# Side-chain requirements of a nanobody against an enzyme related to lactoylglutathione lyase

A tryptophan on a β-strand was the most distinctive residue of the site examined on this enzyme, a relative of lactoylglutathione lyase. Its broad indole ring lay between a proline-containing loop and a run of charged residues.

Target sequence: MTTTSITVQSIFASAAVSNFDEALIWYEKLMGRPADSKPIPGMAQWRNMSGAGLQVWKDDERAGNGIITIVVPELEVELERLSRQGLQLANKIEGDFGRVAQIFDCEGNRINLAEPPKRSANS

Starting nanobody sequence: EVQLVESGGGLVQPGRSLTLSCAASGFIISINGVGWYRQAPGKQRELVAAIAYRLIVYADSVKGRFTISRDNAKNSIYLQMNSLRPEDTALYYCAAVDLVSNANYWGQGTQVTVSS

Structure prediction before any mutation:
């Protein structure tokens, strides 16, 4: 048996920011926990989330241009938690793809919290 | 095996310059974090400068005097140290961090001594 595609062990999504200390506070609220590591000054990461990770980098040239989608099982649970943290929704969208809430960090990076559509309509 | 080999240390007079070099093997610097730390006698090891992708960081005490750079083709990093002061006297370490595994690697260090 030979493989016909990339064998993936992990994928990291990255958000670039100019004010790292302020961004770190915001992303710790988004994720609901401190960063798992900060391997180098100006970079923080959350790891081992179903084979994925999230990184925040100080990078003035790229700041605010990120789009990251985080898939969650229950969007309303996350929205209630984030509301208690003081994070504001920008938009909420529904369609055949499920439900998506959009949040922007302090730099303009777009975070989509996405809940996939439910499979069963007969219940 | 990861190896980091520093060179370029020595004894210099205040106000002079030195260039430190660090050659890496078994480790790709262009996709990871690399930098310089220093430790003076009786003090804790402190960051001097680091680089990862576009991110460059300097300790406040060296800003404007020291410049970190890298040569991806040679898999090497450098520290240009200008306007050296007696307070810069320390053992300088090349250090690297694998940004995927978080594994850290250290060189043996190269001594810089600034005295009149």

All structures were computed, and every effect on binding is a prediction drawn from them rather than a measurement. Residues are numbered sequentially along each chain, without an antibody numbering scheme.

In the starting model, the tryptophan, target W57, touched A52, Y53 and L55 of the binder's CDR2 and L99 of its CDR3. Binder L47, A50, V57 and V97 covered the target loop at P39, I40 and P41. Each step edited the best design so far, called the working design.

## CDR2 beside the tryptophan

The first step, L55I, was predicted to be unfavorable for binding. Binder L55 had rested against target G42, W57 and K58, whereas the isoleucine variant could not be placed reliably. Isoleucine has the same volume but branches closer to the backbone, which suggested that shape mattered here as well as hydrophobicity.

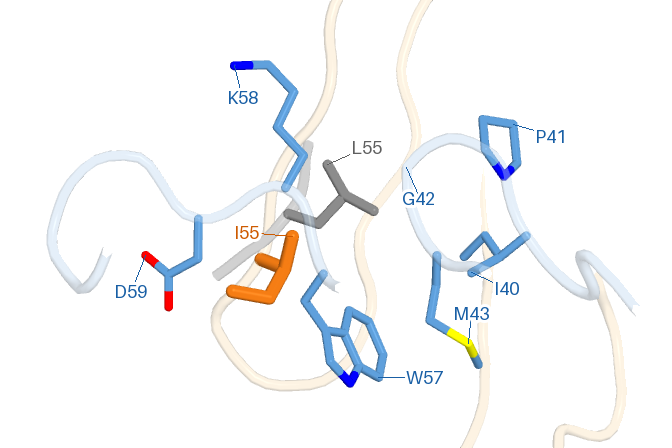
Binder L55I near target G42, W57 and K58, with the old side chain in gray, the new one in orange and target residues in blue. Each close-up shows one of several predicted models, with close polar atoms joined by dashes; the text counts only contacts that most of the models share.

Under L55Y, the modelled interface became much weaker. No dependable arrangement of the complex emerged, so the tyrosine's contacts were unknown. A long, rigid ring was probably hard to fit where leucine had lain between target G42 and W57.

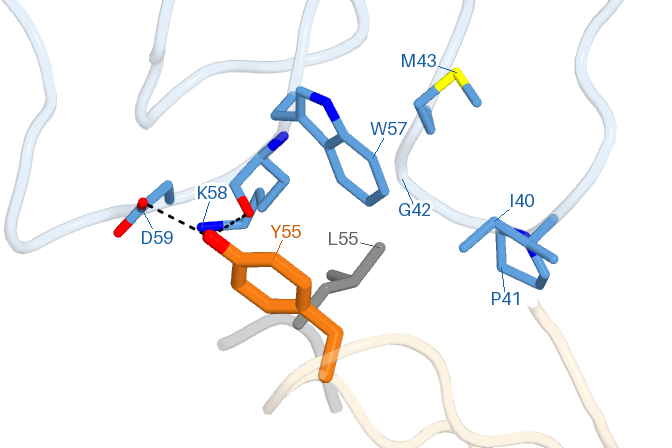
Binder L55Y beside target G42, W57 and K58.

For A52V, the predicted result was a large loss relative to the working design. The methyl group of binder A52 had met target W57 directly, and with valine the binding geometry became uncertain. There may have been no room for a branched side chain so close to the indole.

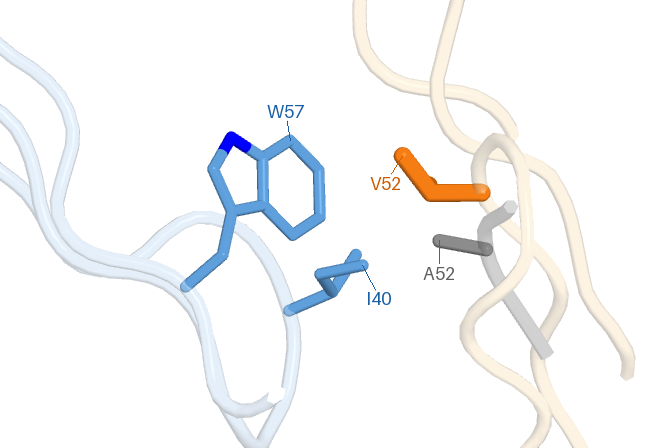
Binder A52V with target I40 and W57.

## CDR3 and CDR2 at the polar margins

V100Y had essentially no effect on predicted binding. The tyrosine kept the backbone hydrogen bond that valine had made to target R47 and added packing against target F12. That extra contact brought no evident benefit, and valine stayed in the working design.

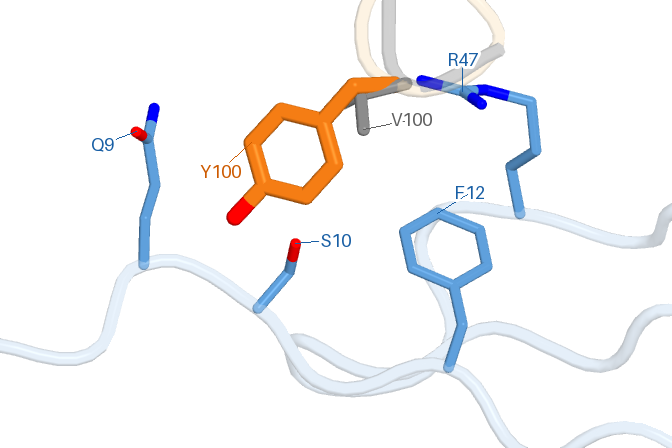
Binder V100Y near target Q9, S10, F12 and R47.

With A52D+V100W, the computed interface became far weaker. The variant had no well-defined position in which to check the earlier contacts with target W57 and R47. Burying an aspartate against the indole was a plausible cost, but its effect could not be separated from that of the bulky new tryptophan.

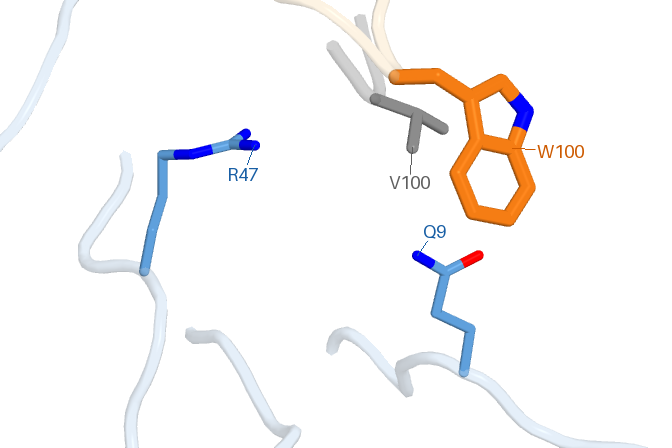
Binder V100W, laid onto the earlier design's pose, with target Q9 and R47.

Predicted binding of the R54G variant fell far below that of the working design. Binder R54 had formed salt bridges with target D59 and E61, despite the like charge of target R62 nearby. The glycine variant could not be placed with confidence, plausibly because it lacked those bridges and had a more flexible CDR2.

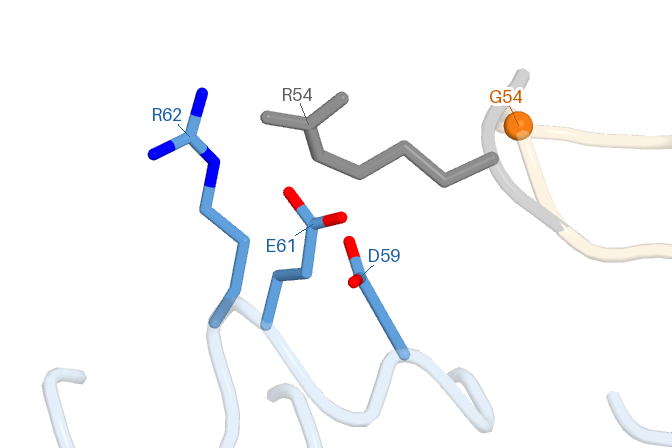
Binder R54G, laid onto the earlier design's pose, with target D59, E61 and R62.

L55W was strongly unfavorable in the prediction. Leucine's packing on target G42, W57 and K58 gave way to an unresolved binding mode. As with tyrosine, the likely difficulty was a large aromatic group in a space suited to a smaller aliphatic one.

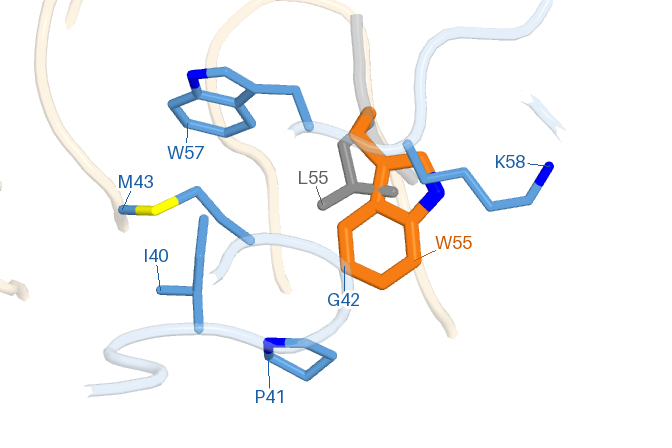
Binder L55W beside target G42, W57 and K58.

Under N102D, the modelled interface became stronger, and the edit entered the working design. Aspartate preserved the asparagine's hydrogen bonds to target S37 and Q45 while adding packing and a salt bridge with target R47. Elsewhere, binder L55 gained contact with target I40. The benefit probably came from supplying a complementary charge with almost no change in shape.

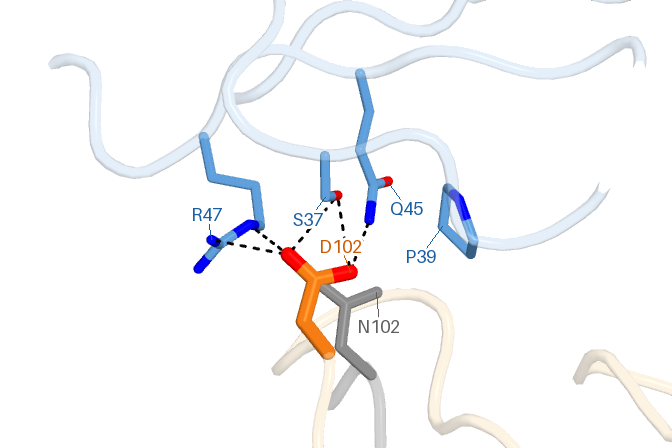
Binder N102D among target S37, P39, Q45 and R47.

## The hydrophobic center

For A52E, the result was a large loss of predicted binding. Binder A52 now lay against both target I40 and W57, and no trustworthy placement was found with glutamate. A longer, charged side chain would be expected to crowd these nonpolar neighbors and to shed its water without compensation.

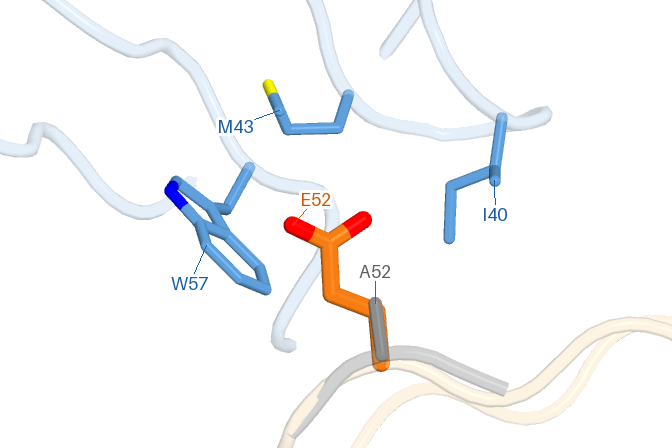
Binder A52E with target I40, M43 and W57.

L99A was computed to be highly unfavorable. Binder L99 had spanned target P39 and W57 and made a backbone hydrogen bond to target Q45. Alanine could in principle keep that bond, so lost hydrophobic packing was the likelier cause, although the variant's model was too uncertain to show it.

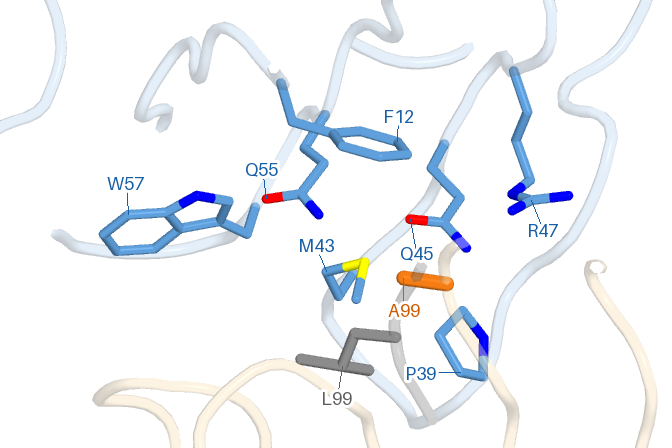
Binder L99A near target P39, M43, Q45 and W57.

With L55H, the predicted interface weakened greatly. Leucine had been touching target I40, G42 and W57, while the histidine variant had no reliable orientation. A flat, polar ring appeared to be another poor substitute for leucine's shape, and L55 was retained.

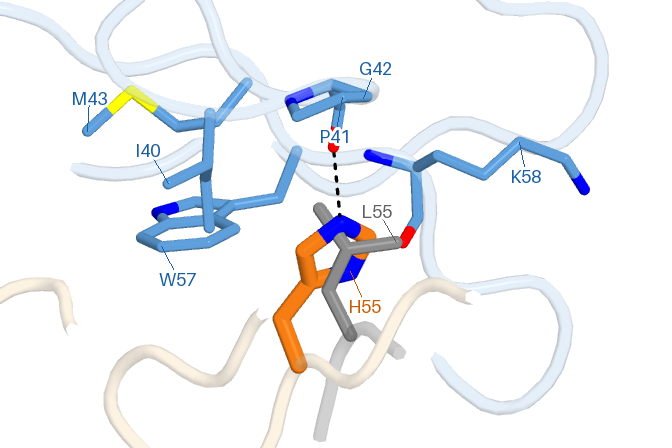
Binder L55H beside target I40, G42 and W57.

## The target's N-terminal segment, proline loop and acidic edge

The V100E+S101T variant showed a predicted gain over the working design, and both edits were carried forward. Valine had been packing on target F12. Glutamate did so too, made the backbone hydrogen bond to target R47, and reached target Q9 and S10 with both packing and hydrogen bonds. Binder residue 101 only grazed target R47 before and after. The contacts pointed toward the glutamate, but neither edit was tested alone.

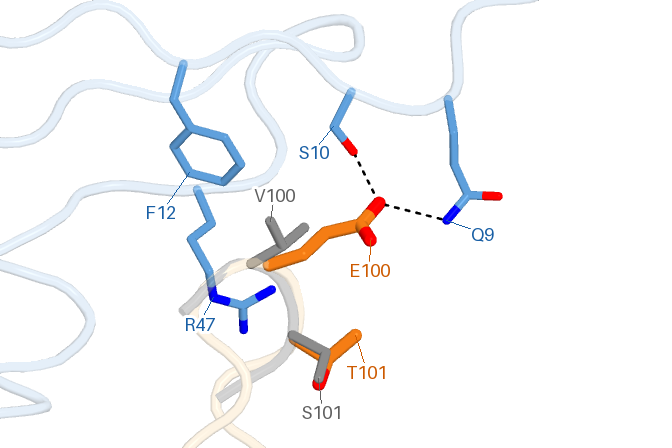
Binder V100E+S101T with target Q9, S10, F12 and R47.

I51Y+E100Q was unfavorable for predicted binding. Binder residue 51 remained at the fringe of target I40, while glutamine lost the glutamate's hydrogen bonds and only brushed target S10, F12 and R47. This suggested that a carboxylate suited the polar patch better than an amide, though the tyrosine may also have contributed.

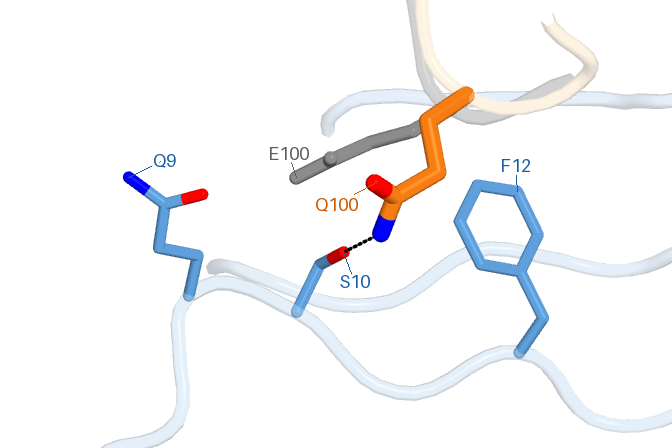
Binder E100Q near target Q9, S10 and F12.

Under I51D+V97L, the computed interface became much weaker. Aspartate lost the isoleucine's slight contact with target I40, and leucine exchanged the valine's packing on target P39 for a glancing touch on I40. Binder R54 also shifted its packing from target D59 and E61 to W57. Either edit might have disturbed the seating of the binder's loops.

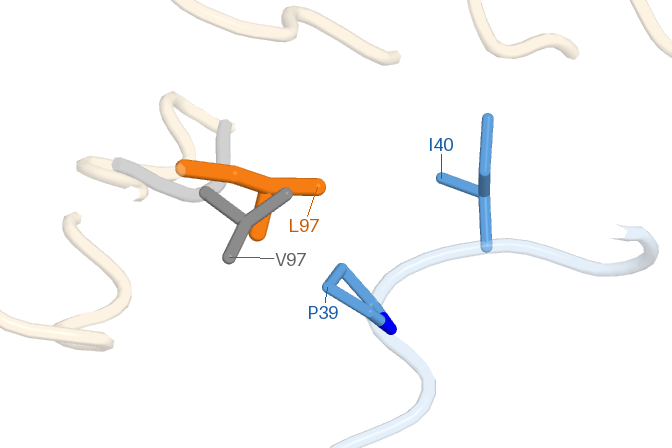
Binder V97L with target P39 and I40.

R54G, repeated in the updated working design, again gave a large predicted loss. The salt bridges to target D59 and E61 were removed, and the complex could not be modelled convincingly. The added CDR3 contacts apparently could not make up for the arginine.

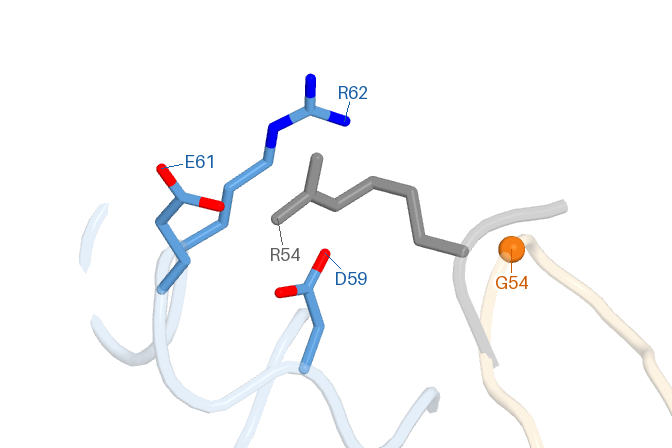
Binder R54G, superimposed on the earlier design's pose, near target D59, E61 and R62.

R54Y+E100L was markedly unfavorable in the prediction. Tyrosine leaned on target R62 but replaced neither salt bridge. Leucine kept the contact with target F12 and the backbone bond to R47, yet lost target Q9 and S10. Binder A52 and L99 also left target W57, as binder Y53 and L55 met target M43. Losing polar contacts at both margins was a reasonable explanation, with each edit's share unknown.

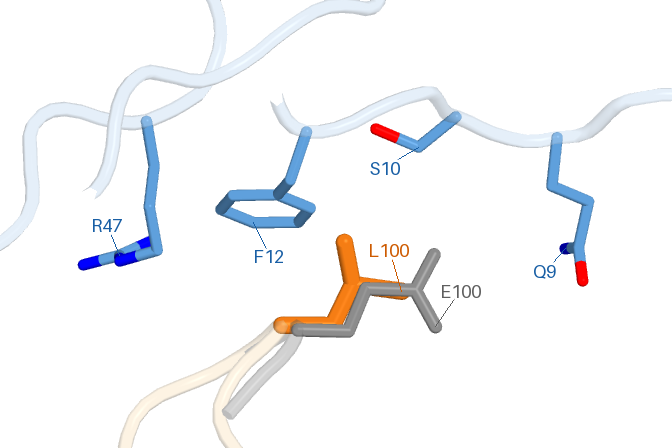
Binder E100L with target Q9, S10, F12 and R47.

## CDR1 and the neighboring loops

Under G33A, the modelled interface became stronger, and the edit was kept. Glycine had made no consistent contact, and alanine only just reached target P39 and I40, too little to explain the gain directly. Binder Y53, however, gained packing on target M43 and Q55 and a hydrogen bond to Q55, while binder A52 and L99 lost contact with target W57. The methyl group may have adjusted how the adjacent loops sat.

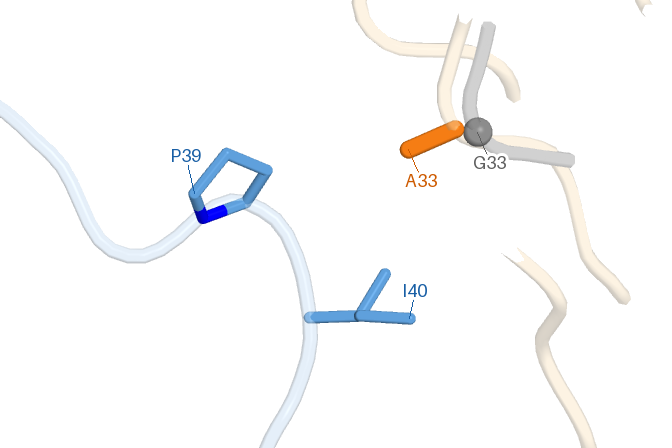
Binder G33A near target P39 and I40.

For A52F+L55E, predicted binding dropped far below that of the working design. Alanine had fitted against target I40 and M43, and leucine against target I40, G42 and W57. The variant yielded no credible placement. Added bulk at one position and charge at the other could each have disrupted this nonpolar patch.

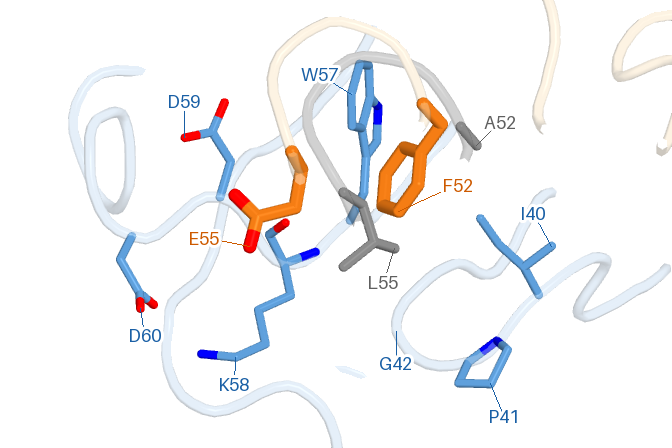
Binder A52F+L55E among target I40, G42, W57, K58 and D59.

E100Q+D102W was predicted to be strongly unfavorable. Glutamine lost target Q9 and S10, keeping only the backbone bond to R47. Tryptophan lay against target D36, S37 and R47 without the aspartate's hydrogen bonds or salt bridge. Binder Y53 also lost target M43 and Q55, although binder A52 regained target W57. Taken together, the new packing seemed a poor exchange for the polar interactions.

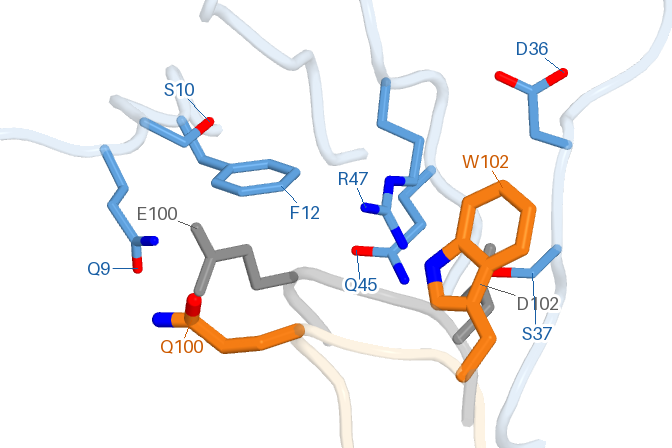
Binder E100Q+D102W with target Q9, S10, D36, S37, Q45 and R47.

## The interface as a whole

The best design overall carried G33A+V100E+S101T+N102D. It was predicted to bind far better than the starting nanobody, and its interface was modelled with confidence.

Final nanobody sequence: EVQLVESGGGLVQPGRSLTLSCAASGFIISINAVGWYRQAPGKQRELVAAIAYRLIVYADSVKGRFTISRDNAKNSIYLQMNSLRPEDTALYYCAAVDLETDANYWGQGTQVTVSS

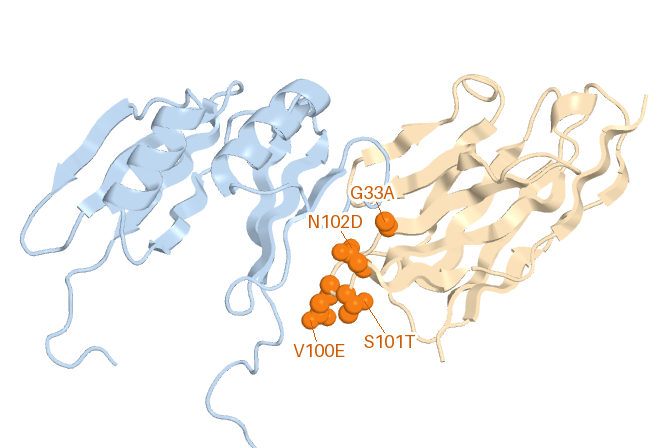
The final complex, with the target in pale blue, the binder in pale orange and side chains that differ from the start as orange spheres.

The predictions favored a closely fitted nonpolar center. On the binder, this meant a small alanine at 52 against target I40 and M43, leucine at 55 against target I40, G42 and W57, and leucine at 99 against target P39, M43 and Q45. Alanine was preferred to glycine at binder position 33, possibly because it helped Y53 reach target Q55. Binder L47, A50, Y53 and V57 also formed part of the interface but were never varied, and V97 was changed only within a pair.

Around that center, the predictions favored charged binder residues with specific partners: arginine at 54 for target D59 and E61, aspartate at 102 for target S37, Q45 and R47, and, on the evidence of paired edits only, glutamate at 100 for target Q9 and S10. They disfavored larger or charged residues at 52, β-branching or rings at 55, shortening the side chain at 99, and giving up the marginal salt bridges and hydrogen bonds in return for hydrophobic bulk.